# A helical minibinder against a MobA-like NTP transferase domain

The target is a MobA-like NTP transferase domain-containing protein from Peptostreptococcaceae; the sequence used may be a single domain of it.

Target sequence: MFNIACIIMASGLSKRMGKNKLLLQFKEKEIFKYVLDAVNLSDISQRIVVSSYDEILDYAEGLKNFKTVKNSENTLGQSKSILLGINNSDICDGFMFLPCDMPFITHSLINDICSFFYQDSKCIAVPRVNTKNSMPTIFPYYLKADLLNISGDVGGREIIRSNPKILRYIDIKNPLLLQDIDTKEDYIKFKNV

Starting binder, 63 residues: SREERIRELEREAARYEDMLRALERAMNRYPLGDPVEKALKAIMREVLGARAAVYFELAELRQ

The site combines loops and a helical stretch. Target I91, Y141 and Y142 offer nonpolar and aromatic surface, with the charged D90, D93, K122, K144 and D146 around them. The binder faces it with two helices and their connecting loop.

Nothing here is measured: all structures and binding effects are computational predictions. Each step edits the parent sequence, the best design so far, and is compared with it.

## Helix 2 and the connecting loop

Step 1 is E46->P, and predicted affinity falls sharply. Binder E46, in helix 2, forms a salt bridge with target K122, whereas the variant has no reliable placement. Proline removes both the charge and a backbone hydrogen-bond donor, so a lost ion pair and a disturbed helix are both plausible causes. The parent sequence stays.

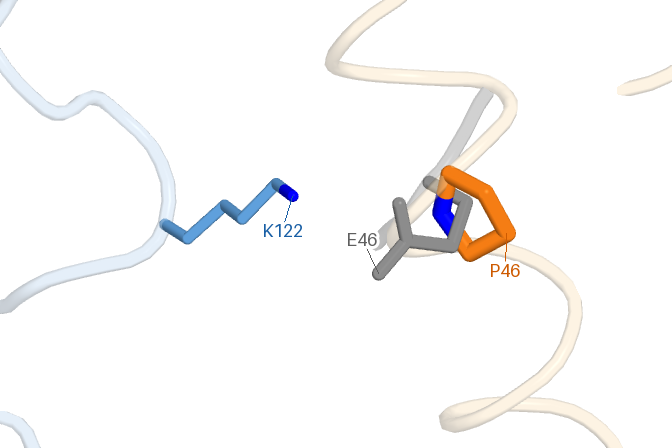
E46->P overlaid on the parent pose near target K122, with the old side chain gray, the new one orange and target residues blue. In every panel, a dashed line is a polar contact in that particular model; the text counts only contacts that most of the models share.

Step 2 combines L32->V and A52->V, and comes out ahead in the prediction. In the binder loop, valine keeps leucine's packing against target A145, D146 and N149. In helix 2, A52 only grazes target S121, while V52 rests against D93 and Y118. That added packing is a likely contributor, though neither edit is tested alone. Both enter the parent sequence.

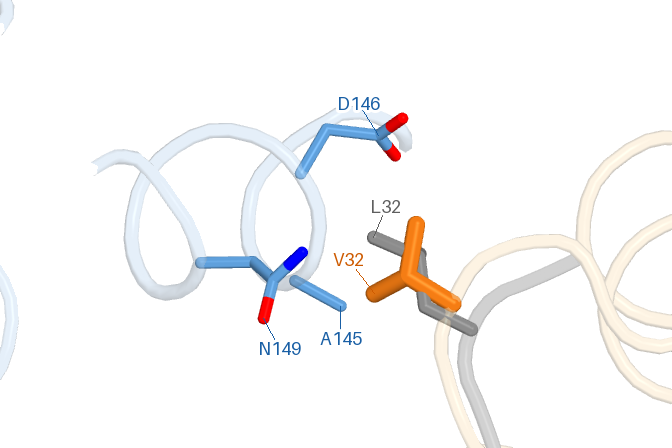
L32->V beside target A145, D146 and N149.

## The helices across target I91, Y141 and Y142

Step 3 makes E24->R, R45->M and F56->L, and is computed to be strongly unfavorable. Binder E24, in helix 1, hydrogen-bonds to target Y141, pairs with K144 and packs against both. In helix 2, R45 lies against target K122 and Y142, and F56 against Y118. The variant's position is uncertain. Arginine facing K144 could replace attraction with repulsion, but the three effects cannot be separated. None is kept.

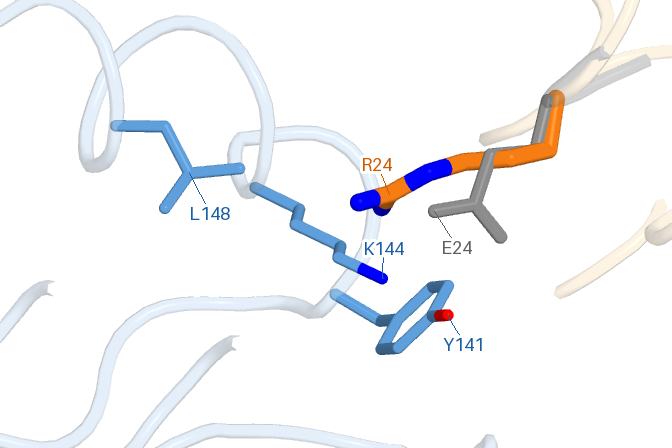
E24->R overlaid on the parent pose, with target Y141, K144 and L148.

Step 4, with E17->S, L20->Y and E37->R, is far inferior by the score and is discarded. Binder E17 and L20 pack on target I91 from helix 1, while E37 in helix 2 sits near the like-charged D146. No dependable binding geometry emerges. Tyrosine may be too bulky at position 20, hiding any benefit from reversing the charge at 37.

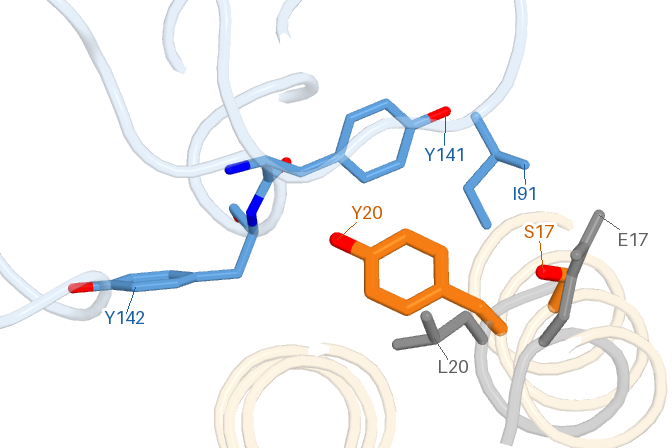
L20->Y and E17->S near target I91, Y141 and Y142.

Step 5 shortens two acids, E17->D and E24->D, and predicted affinity is essentially unchanged. Binder D17 scarcely reaches target I91. D24 loses the packing on K144 but keeps that salt bridge, along with its hydrogen bond and packing to Y141. Binder M44 also gains contact with Y141. At position 24, the carboxylate seems to matter more than its exact reach. The parent sequence is retained.

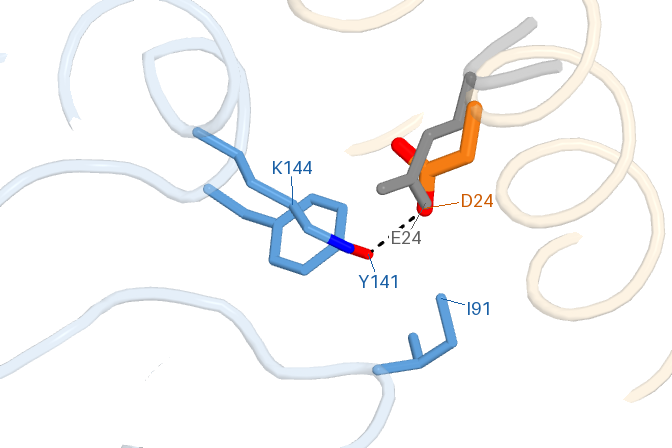
E24->D with target I91, Y141 and K144.

In step 6, R45->F alone comes out far behind in the prediction. The arginine's packing on target K122 and Y142 gives way to a complex that cannot be modelled with confidence. A long, flexible side chain with a charged tip may fit this spot in a way that a rigid ring cannot. R45 stays.

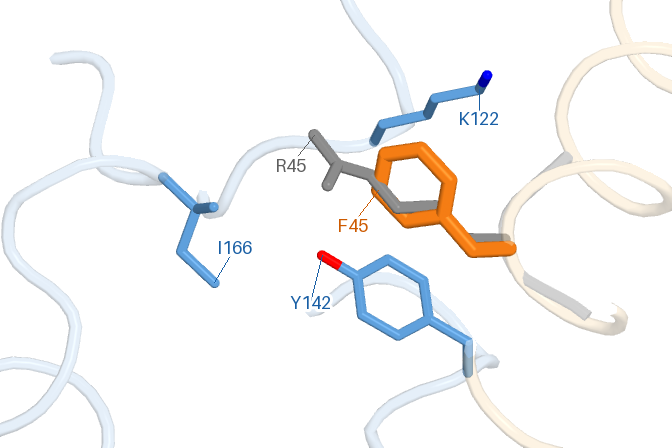
R45->F near target K122, Y142 and I166.

## The acidic edge at target D146 and the face of helix 1

Step 7 is E37->H, and predicted affinity rises. Binder E37 holds a negative charge close to target D146; the mostly neutral histidine only brushes A145. With so little new contact, relief of repulsion is the likely explanation. H37 joins the parent sequence.

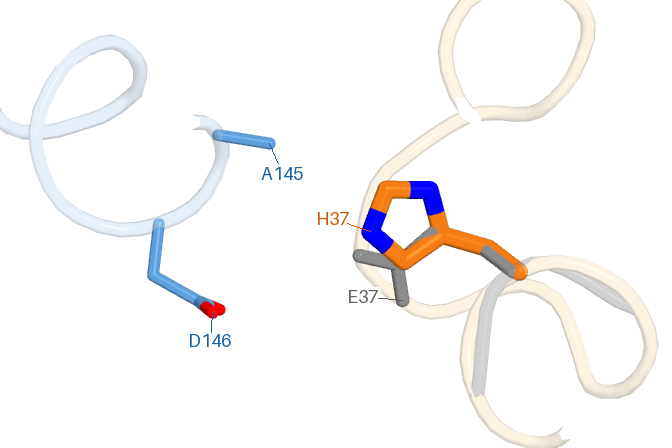
E37->H beside target A145 and D146.

Step 8 pairs E12->L with L20->I in helix 1 and is superior by the score. Binder position 12 has no lasting target contact with either side chain. L20 packs on target I91, and I20 reaches Y141 as well, suggesting that its branched shape fits this nonpolar patch better. An indirect contribution from L12 remains possible. Both edits are carried forward.

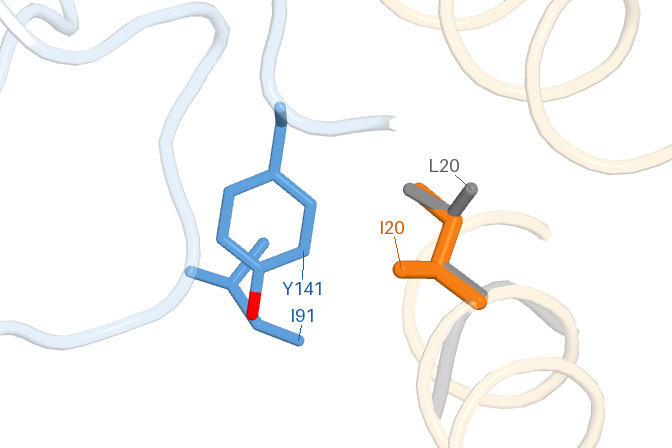
L20->I with target I91 and Y141.

With R21->W and E24->I in step 9, predicted affinity falls steeply. Binder R21, in helix 1, pairs with target D90 and packs on I91, and E24 engages Y141 and K144. Neither hydrophobic replacement can form a salt bridge, which may be why the variant finds no convincing pose. Both are dropped.

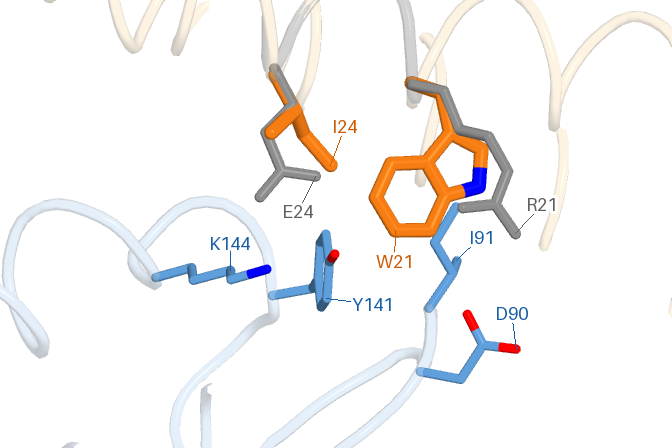
E24->I and R21->W overlaid on the parent pose, with target D90, I91, Y141 and K144.

## Helix 2 between target Y142 and D93

Step 10, R45->Q with V52->Y, is computed to be very unfavorable and is set aside. The parent sequence places R45 against target K122 and Y142, and V52 against D93 and Y118; the variant cannot be placed reliably. Glutamine lacks arginine's length and charge, and tyrosine could crowd the space that valine occupies. Either might be responsible.

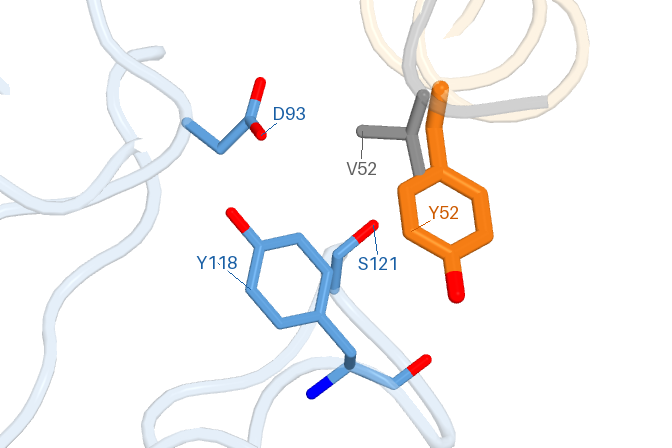
V52->Y overlaid on the parent pose, with target D93, Y118 and S121.

Step 11 makes the single edit L48->D, which is far inferior by the score. Binder L48 packs against target Y141 and Y142. Aspartate hardly meets either, and the binder shifts position. A short, charged side chain probably covers these rings poorly and is costly to strip of water. L48 remains.

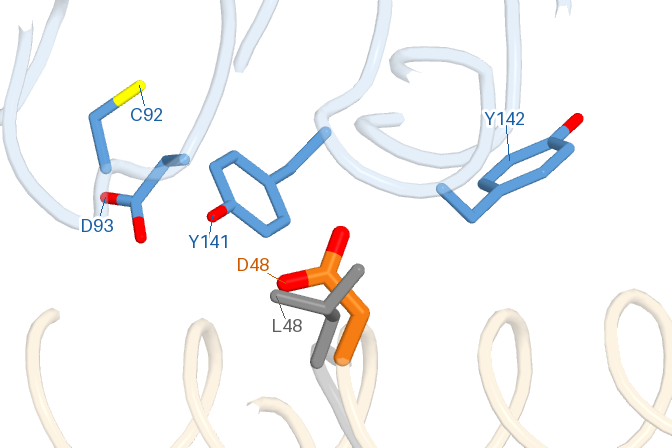
L48->D among target C92, D93, Y141 and Y142.

Step 12 introduces R21->V and R51->N and comes out well behind in the prediction, by a large margin. These binder arginines pair with target D90 and D93, respectively, and R21 also packs on I91. The variant's pose is uncertain, plausibly because this acidic stretch loses both positive partners at once. Neither edit is kept.

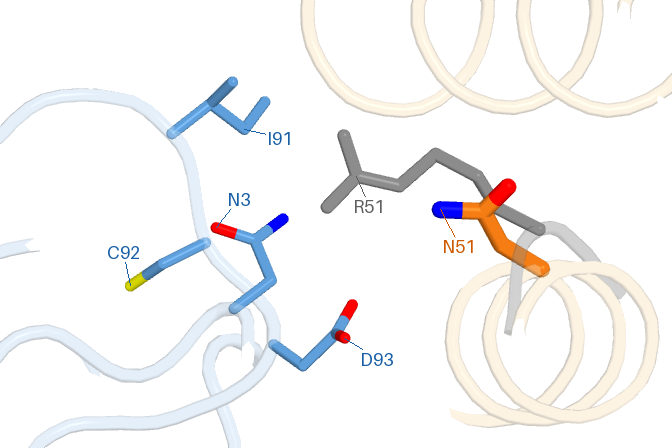
R51->N near target N3, I91, C92 and D93.

In step 13, I20->M and R51->V make predicted affinity fall a long way. Binder I20 packs on target I91 and Y141, and R51 pairs with D93, but no trustworthy arrangement is found for the variant. Methionine changes the packing shape, and valine cannot replace the salt bridge. Losing R51 is a suspect shared with step 12, though never isolated. The parent sequence stands.

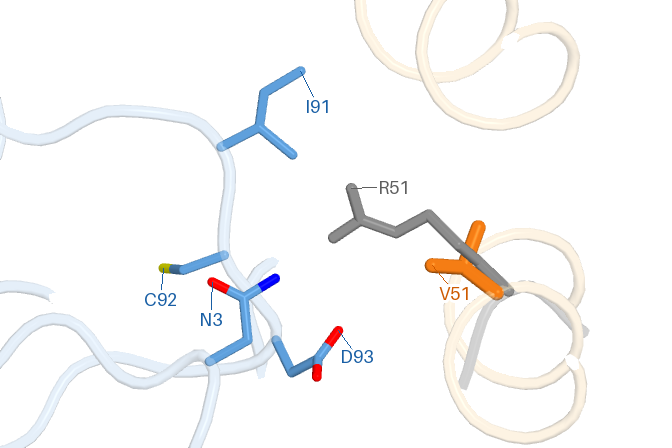
R51->V overlaid on the parent pose, with target N3, I91, C92 and D93.

## The rim of the interface

Step 14 combines M27->Y and F56->I, and comes out about level in the prediction. Binder M27, in helix 1, has only a glancing contact with target Y142. Tyrosine hydrogen-bonds to the backbone of Y142 and A145 and packs on A145. Meanwhile, I56 loses the packing that F56 makes on target Y118. Gain and loss may cancel, and neither edit is adopted.

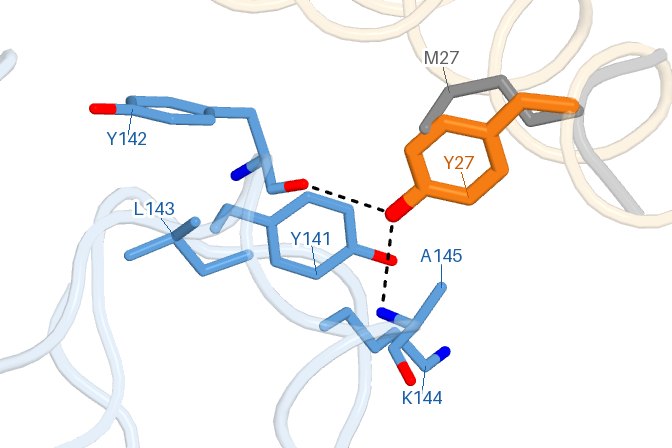
M27->Y alongside target Y141, Y142, L143, K144 and A145.

Step 15 brings E17->T, A26->G and Y55->N, and is computed to be favorable. Binder T17 packs on target I91, as E17 does. Positions 26 in helix 1 and 55 in helix 2 make no persistent target contact before or after. The contacts do not explain the gain. All three edits enter the parent sequence.

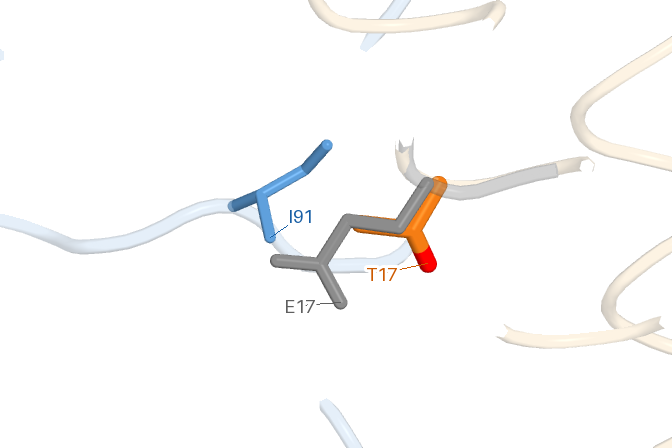
E17->T beside target I91.

## Polar contacts at target D93, K122 and K144

Step 16, E46->I with R51->K, is inferior by the score. Binder I46 gives up the salt bridge to target K122. K51 still pairs with D93 but lacks the hydrogen bond that R51 now makes to the backbone of target C92. Either loss could account for the result, and both edits are rejected.

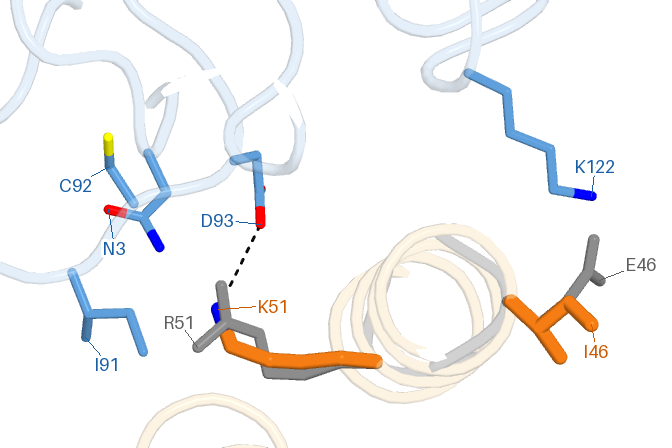
R51->K and E46->I with target N3, I91, C92, D93 and K122.

Step 17 makes E24->P and R51->L, and predicted affinity falls heavily. The edits remove the groups with which binder E24 engages target Y141 and K144, and R51 engages C92 and D93. Proline may also distort helix 1. The variant has no well-defined pose and is not carried forward.

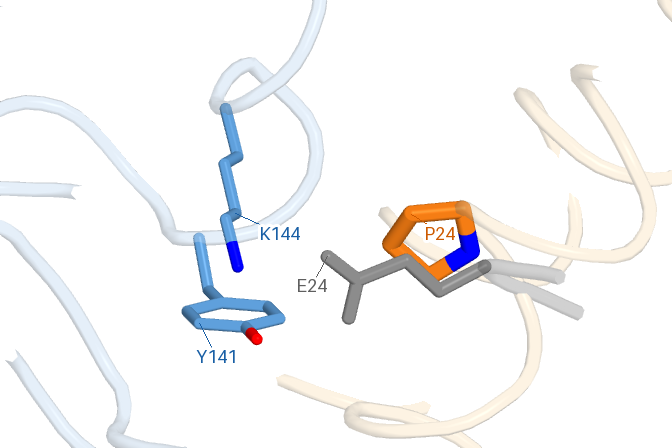
E24->P overlaid on the parent pose, with target Y141 and K144.

## What the target asks of a binder

The best design is the parent sequence from step 15, carrying E12->L, E17->T, L20->I, A26->G, L32->V, E37->H, A52->V and Y55->N. It is far superior to the start by the score, and its interface is predicted with confidence.

Final sequence: SREERIRELERLAARYTDMIRALERGMNRYPVGDPVHKALKAIMREVLGARVAVNFELAELRQ

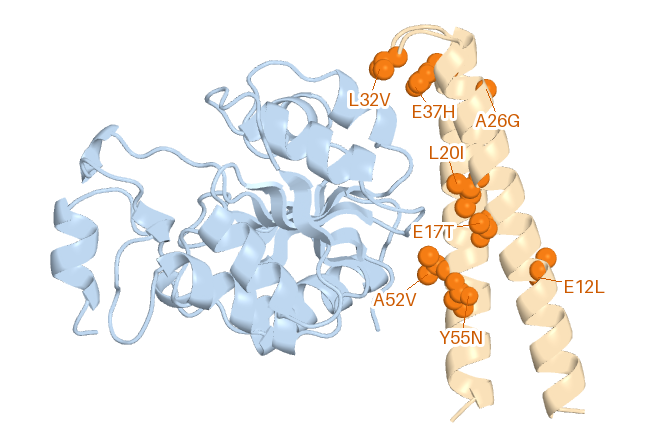
The final complex, with the target pale blue, the binder pale orange and side chains that differ from the start as orange spheres.

The predictions favor nonpolar packing over target I91, Y141 and Y142, supplied by binder I20, M44 and L48, with T17 and R21 also resting on I91. Compact valines suit position 32, against target A145, D146 and N149, and position 52, against D93 and Y118. Binder F56 also covers Y118.

Around that packing, they favor matched charges: an acid at binder 24 for target Y141 and K144, glutamate at 46 for K122, and arginine at 51 for D93 and the C92 backbone. Binder K41, never edited, pairs with target D146. Position 45 is best left as arginine against K122 and Y142, since every variant replacing it falls far behind.

The clearest things to avoid, each shown by a single edit, are aspartate at binder 48, phenylalanine at 45, proline at 46, and glutamate at 37, where histidine is favored. With less certainty, because the edits come in combinations, the predictions also argue against tyrosine at 20 or 52 and against giving up the native-length arginines at 21 and 51 or the acid at 24.